The surface our binder covers is a patchwork of loops, strands and helices, rich in lysine and arginine, with a few acidic and hydrophobic spots among them. It belongs to a GrpB family protein from Bacillales. Every structure and binding outcome here is computed, and none has been measured.

Here is the target: MITPIVLLEEYNLNWEKQFAYEKDKIIEAIGKHILEIEHIGSTSIKGMVAKPIIDIMVGVKDLQSVAQFVKPLEKIEFEYIHKPELIDRRFFRKGEWGQGICHLHICEISGTEWNEKLSFRDYLRSNPQKAKEYALLKKELASKYTDDRPTYTKKKEPFIRDVIEIAGRELF

And here is the starting minibinder, 75 residues long: MSRRSRRSRRSRRRARLEAQREASRAVYLPRLLRKPGASPAAVAEFDRVLGSFLDDDSDDGSSSAIIRYLLALIE

Modelled complex:
Amino acid sequence: MITPIVLLEEYNLNWEKQFAYEKDKIIEAIGKHILEIEHIGSTSIKGMVAKPIIDIMVGVKDLQSVAQFVKPLEKIEFEYIHKPELIDRRFFRKGEWGQGICHLHICEISGTEWNEKLSFRDYLRSNPQKAKEYALLKKELASKYTDDRPTYTKKKEPFIRDVIEIAGRELF
Amino acid sequence: MSRRSRRSRRSRRRARLEAQREASRAVYLPRLLRKPGASPAAVAEFDRVLGSFLDDDSDDGSSSAIIRYLLALIE
Repeated sequence: MITPIVLLEEYNLNWEKQFAYEKDKIIEAIGKHILEIEHIGSTSIKGMVAKPIIDIMVGVKDLQSVAQFVKPLEKIEFEYIHKPELIDRRFFRKGEWGQGICHLHICEISGTEWNEKLSFRDYLRSNPQKAKEYALLKKELASKYTDDRPTYTKKKEPFIRDVIEIAGRELF
Repeated sequence: MSRRSRRSRRSRRRARLEAQREASRAVYLPRLLRKPGASPAAVAEFDRVLGSFLDDDSDDGSSSAIIRYLLALIE
């Protein structure tokens, strides 16, 4: 019997507390370089079903400065993981897989990664019907692609892109 | 937590990650191997990118560039 790879949990109020705790630690470690710090992803949307992974996004002026963050973040258990495919984002991970993982994403402020993650979060926070559609989509895909995380992730992309595009038109 | 407990947790993490990699590899590697031009180099790049994707377990599009690249290798 294989434990499903894609496991969704109902919204957990402790996710807000986990974010707040990690935010404080990150600010203590690298705060003078932070322009903005945000809770992103599904765990930042009240009532949203999600994998229990806290996603934090830090906005900086210049990604070249991230080299200075590696050691301070390591001291608070965020490990830098180099991913050549990520041009506009740097990735750090805290915790063990399946045991309260927290991801830290560092992007340039007002860049595409920054704007898209916030637009998605903010639109779903303010549009309960769209949030409900996303929750149902994720549950359907997780059931269908339980052991196929790449396909689960890929099939969410059209919805995510649509929300980002709608949010951008409504803001302008 | 003792040094011995930390080593056990790290060993379990590596085992779980490897199990996930093996499961995902079983789904996708046959598709790669059926492509014209499949090669040991193509398999190595697929394995590298799969590992990169699996390390980023975020739920909401943060892996988009990685997953698009991974799937392009096998389509």

The binder has three helices, with an aspartate-rich loop between the second and third. Each candidate is built on the best design so far and judged against it.

We begin in that loop with Asp59Lys. The aspartate forms salt bridges with the target's Lys138 and Lys156 and hydrogen-bonds to its Tyr152. This candidate is predicted to underperform the start by a wide margin. No reliable binding arrangement emerges, plausibly because a positive charge now faces lysines.

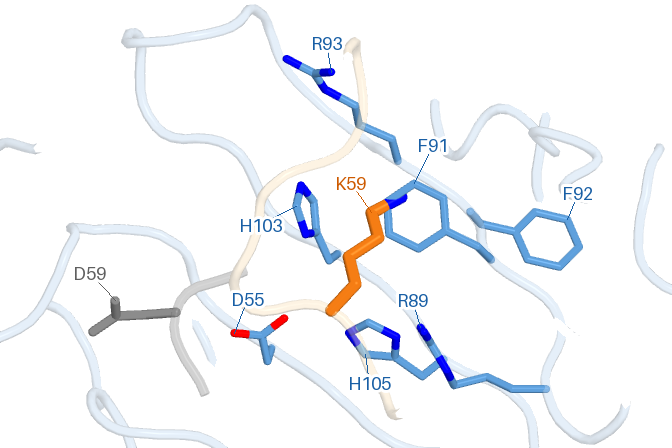
Asp59Lys overlaid on the earlier pose, with the old side chain gray, the new one orange, and target residues, including Arg89 and Arg93, blue. Only one of the repeated predictions is pictured each time, with dashes for its possible hydrogen bonds; some don't hold up in repeat predictions, and the text doesn't count them.

Next come Ala23Gly, Leu54Tyr and Tyr69Leu. Leu54's backbone hydrogen-bonds to target Arg149, while Ala23 and Tyr69 graze the target's Ile5 and Glu85. The predicted binding outlook is strongly negative. The binder cannot be placed with confidence; glycine may loosen the first helix, but we cannot separate the replacements.

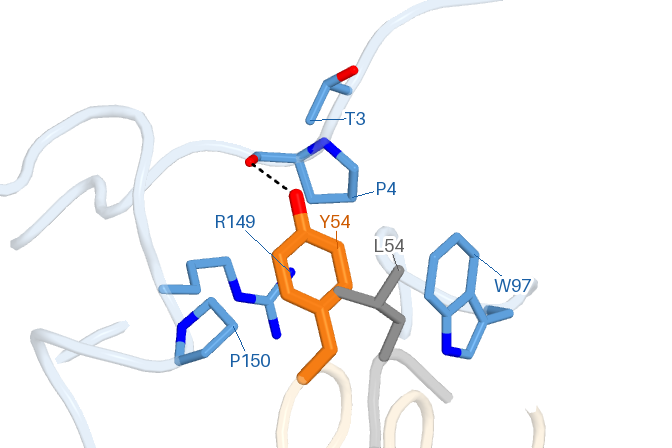
Leu54Tyr beside target Trp97, Arg149 and Pro150.

Arg10Lys changes a first-helix residue that brushes target Glu96. In summary, the prediction is a neutral change. Lysine finds no lasting partner, suggesting that this contact matters little, and arginine stays.

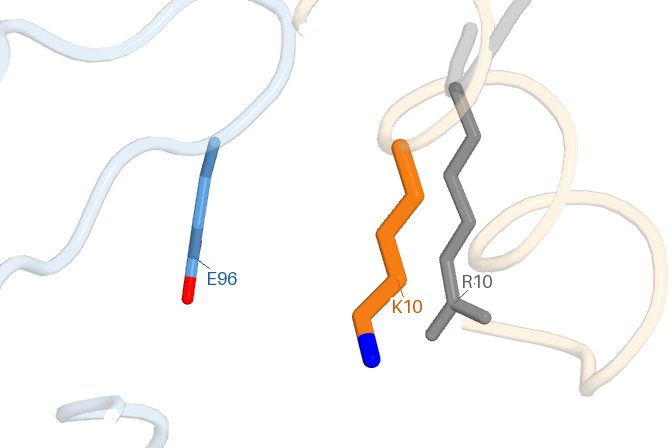
Arg10Lys with target Glu96.

Now consider Leu54Val, Asp59Gln and Asp60Ser. We have met the first two positions; Asp60 pairs with the target's Lys138 and hydrogen-bonds to its Ser42 and Tyr134. If the binder takes these on, its engagement is expected to be severely impaired. It has no dependable placement, and losing neighboring negative charges is a likely cause.

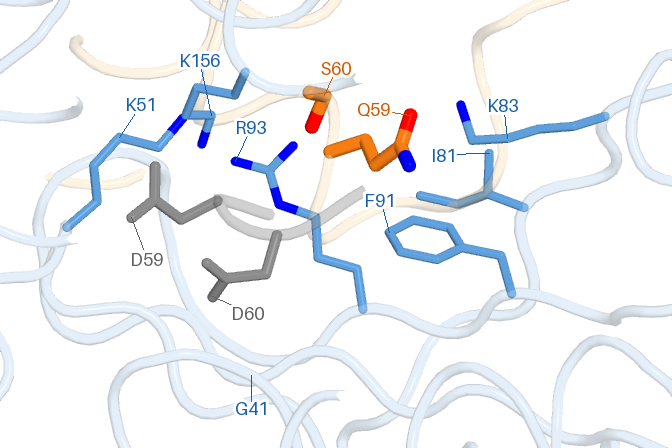
Asp59Gln and Asp60Ser overlaid on the earlier pose, with target Gly41, Lys51 and Lys156.

Another candidate combines Gln20Leu, Ser52Asn and Asp57Glu. Gln20 rests on target Ile5, Ser52 hydrogen-bonds to target Lys83 and Glu85, and Asp57 pairs with target Lys51 and Arg149. The short version is no predicted change in binding, so none is kept. Leucine meets the target's Ile2 and Trp97, asparagine preserves serine's bonds, and glutamate pairs with target Arg93 instead. Retaining the charge may be what makes that swap tolerable.

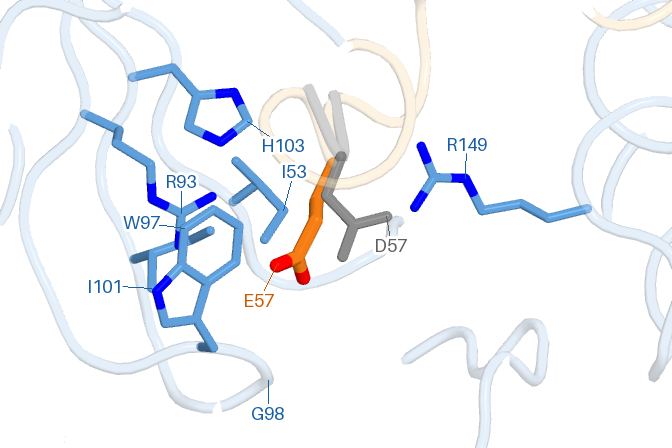
Asp57Glu among target Ile53, Arg93 and Arg149.

Tyr28Leu replaces a first-helix ring that lies against the target's Pro150 and hydrogen-bonds to its Asp148 and Thr151. In the prediction it roughly matches the best design so far, and tyrosine stays. Leucine keeps only the proline contact, so those hydrogen bonds appear dispensable.

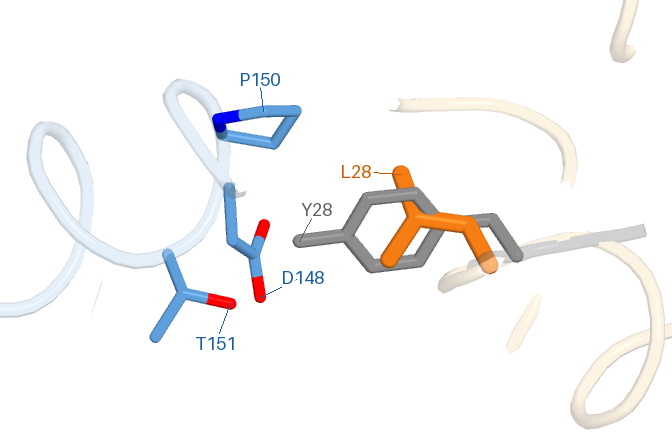
Tyr28Leu with target Asp148, Pro150 and Thr151.

What about Ser52Pro? This second-helix serine bonds to target Lys83 through its backbone and target Glu85 through its side chain. The computed outlook for binding is sharply negative. No convincing complex forms, perhaps because proline, lacking both a hydroxyl and an amide hydrogen, disrupts the bonding and the helix.

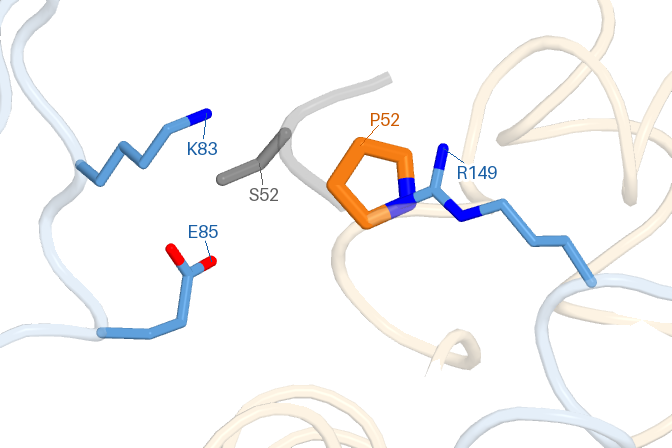
Ser52Pro overlaid on the earlier pose, near target Lys83 and Glu85.

Take Gln20Asn, Asp56Pro and Ile67Val together. Gln20 touches target Ile5, Asp56 pairs with target Arg89, and Ile67 sits against target Pro150 and Thr153. The prediction amounts to a major setback. The binder's position becomes uncertain; proline could distort the loop while removing a charge, though the other replacements may contribute.

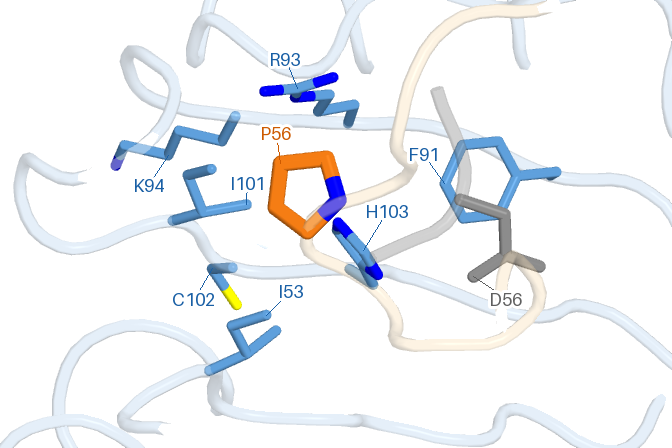
Asp56Pro overlaid on the earlier pose, with target Phe91, Arg93 and His103.

Then we have Ser52Lys, Ser58Thr and Tyr69Phe. Ser52 bonds to target Lys83 and Glu85, Ser58 bonds to the target's Asp55 and His103, and Tyr69 skims that same glutamate. With these, the binder's modelled engagement is greatly impaired. There is no trustworthy arrangement to inspect, but lysine might repel target Lys83, or threonine might crowd the loop.

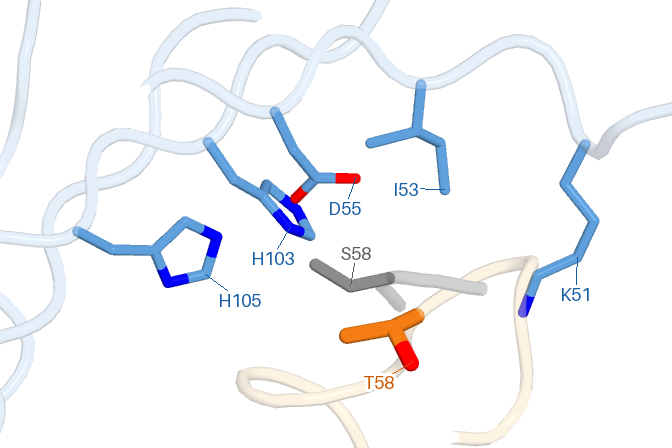
Ser58Thr overlaid on the earlier pose, near target Asp55 and His103.

Asp56Gln, Asp59Trp and Ser64Arg change the partners of target Arg89, of target Lys138 and Lys156, and of target Glu157, respectively. In short, we expect much worse binding. The binder finds no clear seat, which fits a loop that needs its acids and has little room for tryptophan.

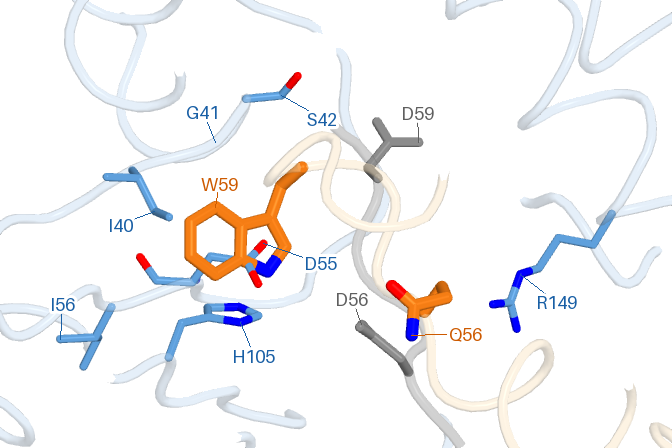
Asp59Trp and Asp56Gln overlaid on the earlier pose, with target Ser42, Asp55 and Arg149.

We turn to Arg10Met, Arg21Tyr and Ser62Ala. Arg10 brushes target Glu96, Arg21 has no regular partner, and Ser62, in the third helix, bonds through its backbone to target Arg89. This set is predicted to outperform the best design so far, and all three are carried forward. Alanine nestles against target Leu86 and Arg89, while methionine and tyrosine make no consistent contact. Elsewhere, binder Asp55 gains a salt bridge to target Lys83. Alanine's packing and preference for helices may help, though its share is not isolated.

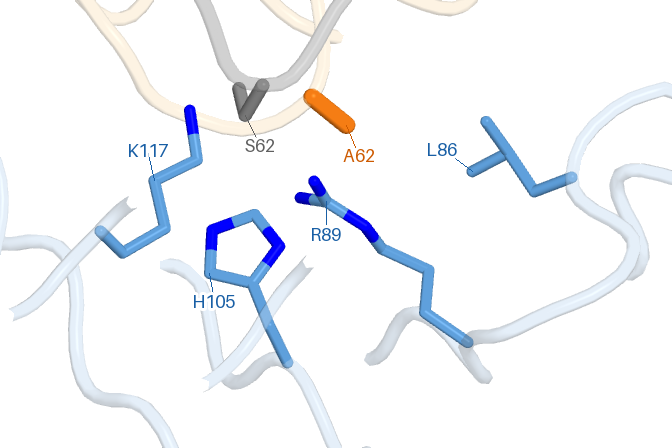
Ser62Ala beside target Leu86 and Arg89.

On this new background comes Leu54Tyr alone, where the leucine now leans on target Trp97. The predicted binding outlook is positive, and we keep it. Tyrosine contacts both Trp97 and Arg149 of the target, and binder Arg9 gains a salt bridge with target Glu9. An aromatic ring plausibly suits the flat faces of tryptophan and arginine. The earlier loss involving this replacement therefore probably reflects its companions or its background.

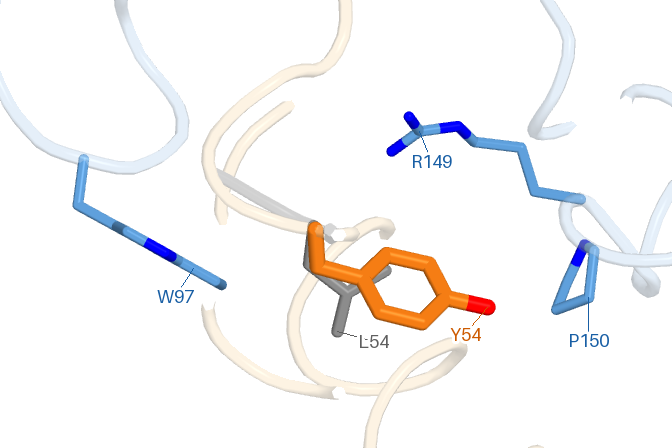
Leu54Tyr with target Trp97 and Arg149.

Next are Gln20Asp, Ala42Asn and Ile67Leu. Gln20 now only skirts the target, around its Ile5 and Arg149; Ala42 has no stable contact, and Ile67 rests on target Pro150. In summary, this is a predicted improvement, and all three stay. Aspartate lies along target residues 147 to 149, hydrogen-bonding to their backbone. Leucine reaches target Pro150, Thr153 and Lys154, while asparagine remains unengaged. Either the new bonds or the broader packing could explain the gain.

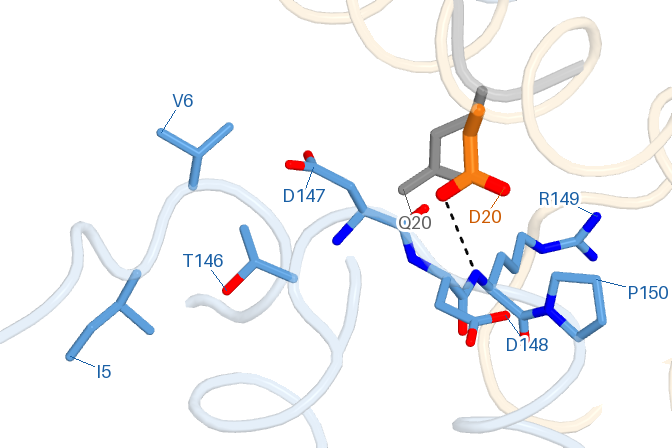
Gln20Asp alongside target Asp147, Asp148 and Arg149.

Arg34Ala alters a first-helix residue with no persistent target partner. If the binder takes it on, engagement is expected to weaken, so arginine stays. Alanine has no partner either, and small rearrangements around target Trp97 do not clearly explain the result.

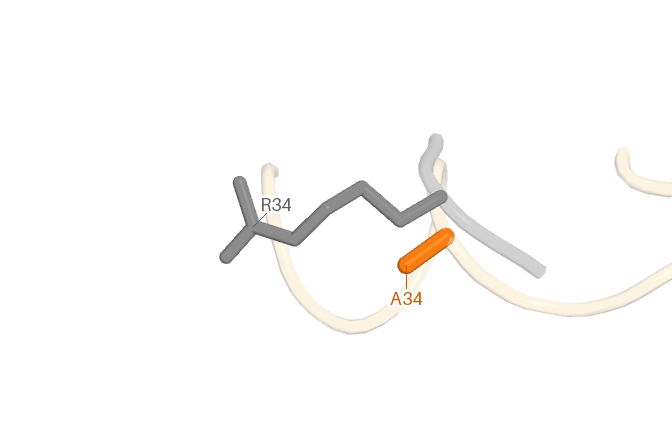
Arg34Ala, with no target residue close enough to draw.

Now try Asp57Asn, Tyr69Asp and Leu71Ile. At this stage Asp57 only lightly touches its target neighbors, including Lys51 and Arg149; Tyr69 lies against target Glu85, and Leu71 against target Lys154. Put briefly, predicted binding is far worse. Asparagine hydrogen-bonds to target Lys51 and Arg149 and isoleucine keeps leucine's contact, but the new aspartate hardly reaches target Glu85. Losing a loop charge and putting an acid near a glutamate are both plausible costs.

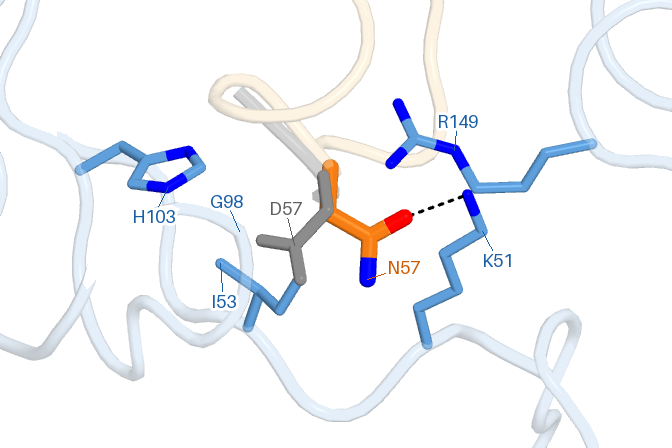
Asp57Asn among target Lys51, Ile53 and Arg149.

Ile66Lys replaces a third-helix side chain lodged against target Lys83 and Leu86. It is computed to fall far below the best design so far. The binder shifts, and lysine merely grazes target Glu85. A charge presumably suits this spot poorly, beside a leucine and another lysine.

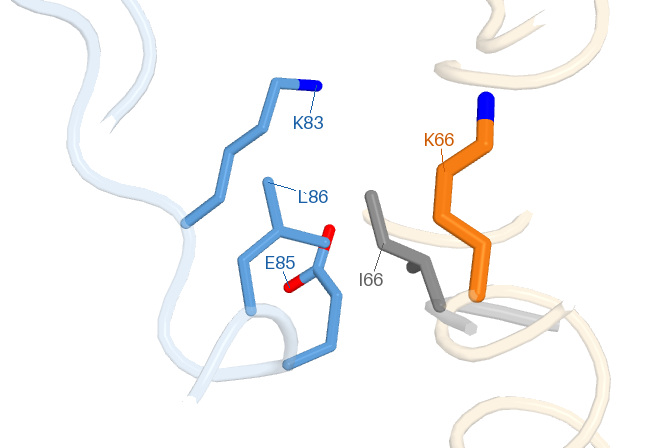
Ile66Lys with target Lys83, Glu85 and Leu86.

Asp57Ser, on its own, changes the loop aspartate lying loosely near target Lys51 and Arg149. The modelled binding outlook is strongly negative. Serine touches target Ile53 and makes a backbone hydrogen bond to target Lys51, while binder Arg13 loses contacts. Since glutamate is tolerated here and the asparagine candidate is not, negative charge may matter even without a steady salt bridge.

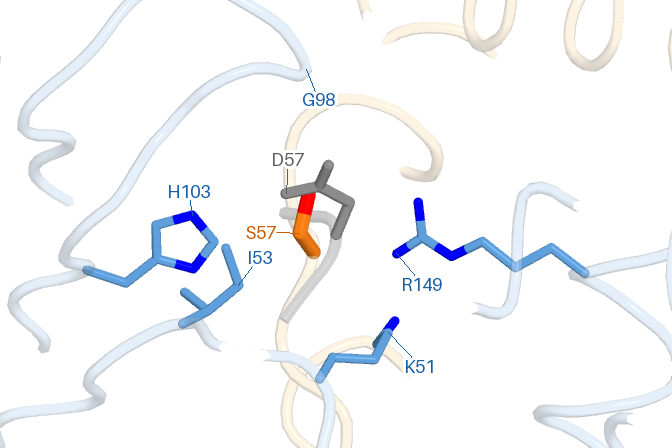
Asp57Ser near target Lys51, Ile53 and Arg149.

The best design overall carries Arg10Met, Gln20Asp, Arg21Tyr, Ala42Asn, Leu54Tyr, Ser62Ala and Ile67Leu. It is predicted to bind far better than the start, with a confidently modelled interface.

Here is its sequence: MSRRSRRSRMSRRRARLEADYEASRAVYLPRLLRKPGASPANVAEFDRVLGSFYDDDSDDGASSAILRYLLALIE

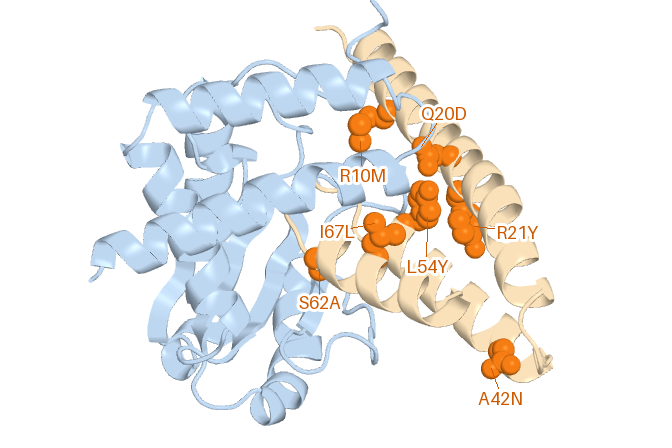
The final complex, with the target pale blue, the binder pale orange, and side chains that differ from the start as orange spheres.

So what does this target want? The predictions favor an acidic binder loop facing its lysines and arginines. The clearest evidence is for Asp59 and an acid at 57; Asp56 and Asp60 are supported by their contacts and by combined replacements.

Around that loop, they favor tyrosine at binder position 54, by target Trp97 and Arg149, and hydrophobic Ile66 against target Leu86. Small, polar residues appear to suit binder position 52. The binder's Ala62, Leu67 and Asp20 offer close packing or hydrogen bonds, though each is favored only as part of a set.

The predictions argue against neutralizing or reversing the loop's charges, against proline at 52, and against lysine at 66. They also favor keeping binder Arg34, a reminder that a residue can matter without a steady contact to the target.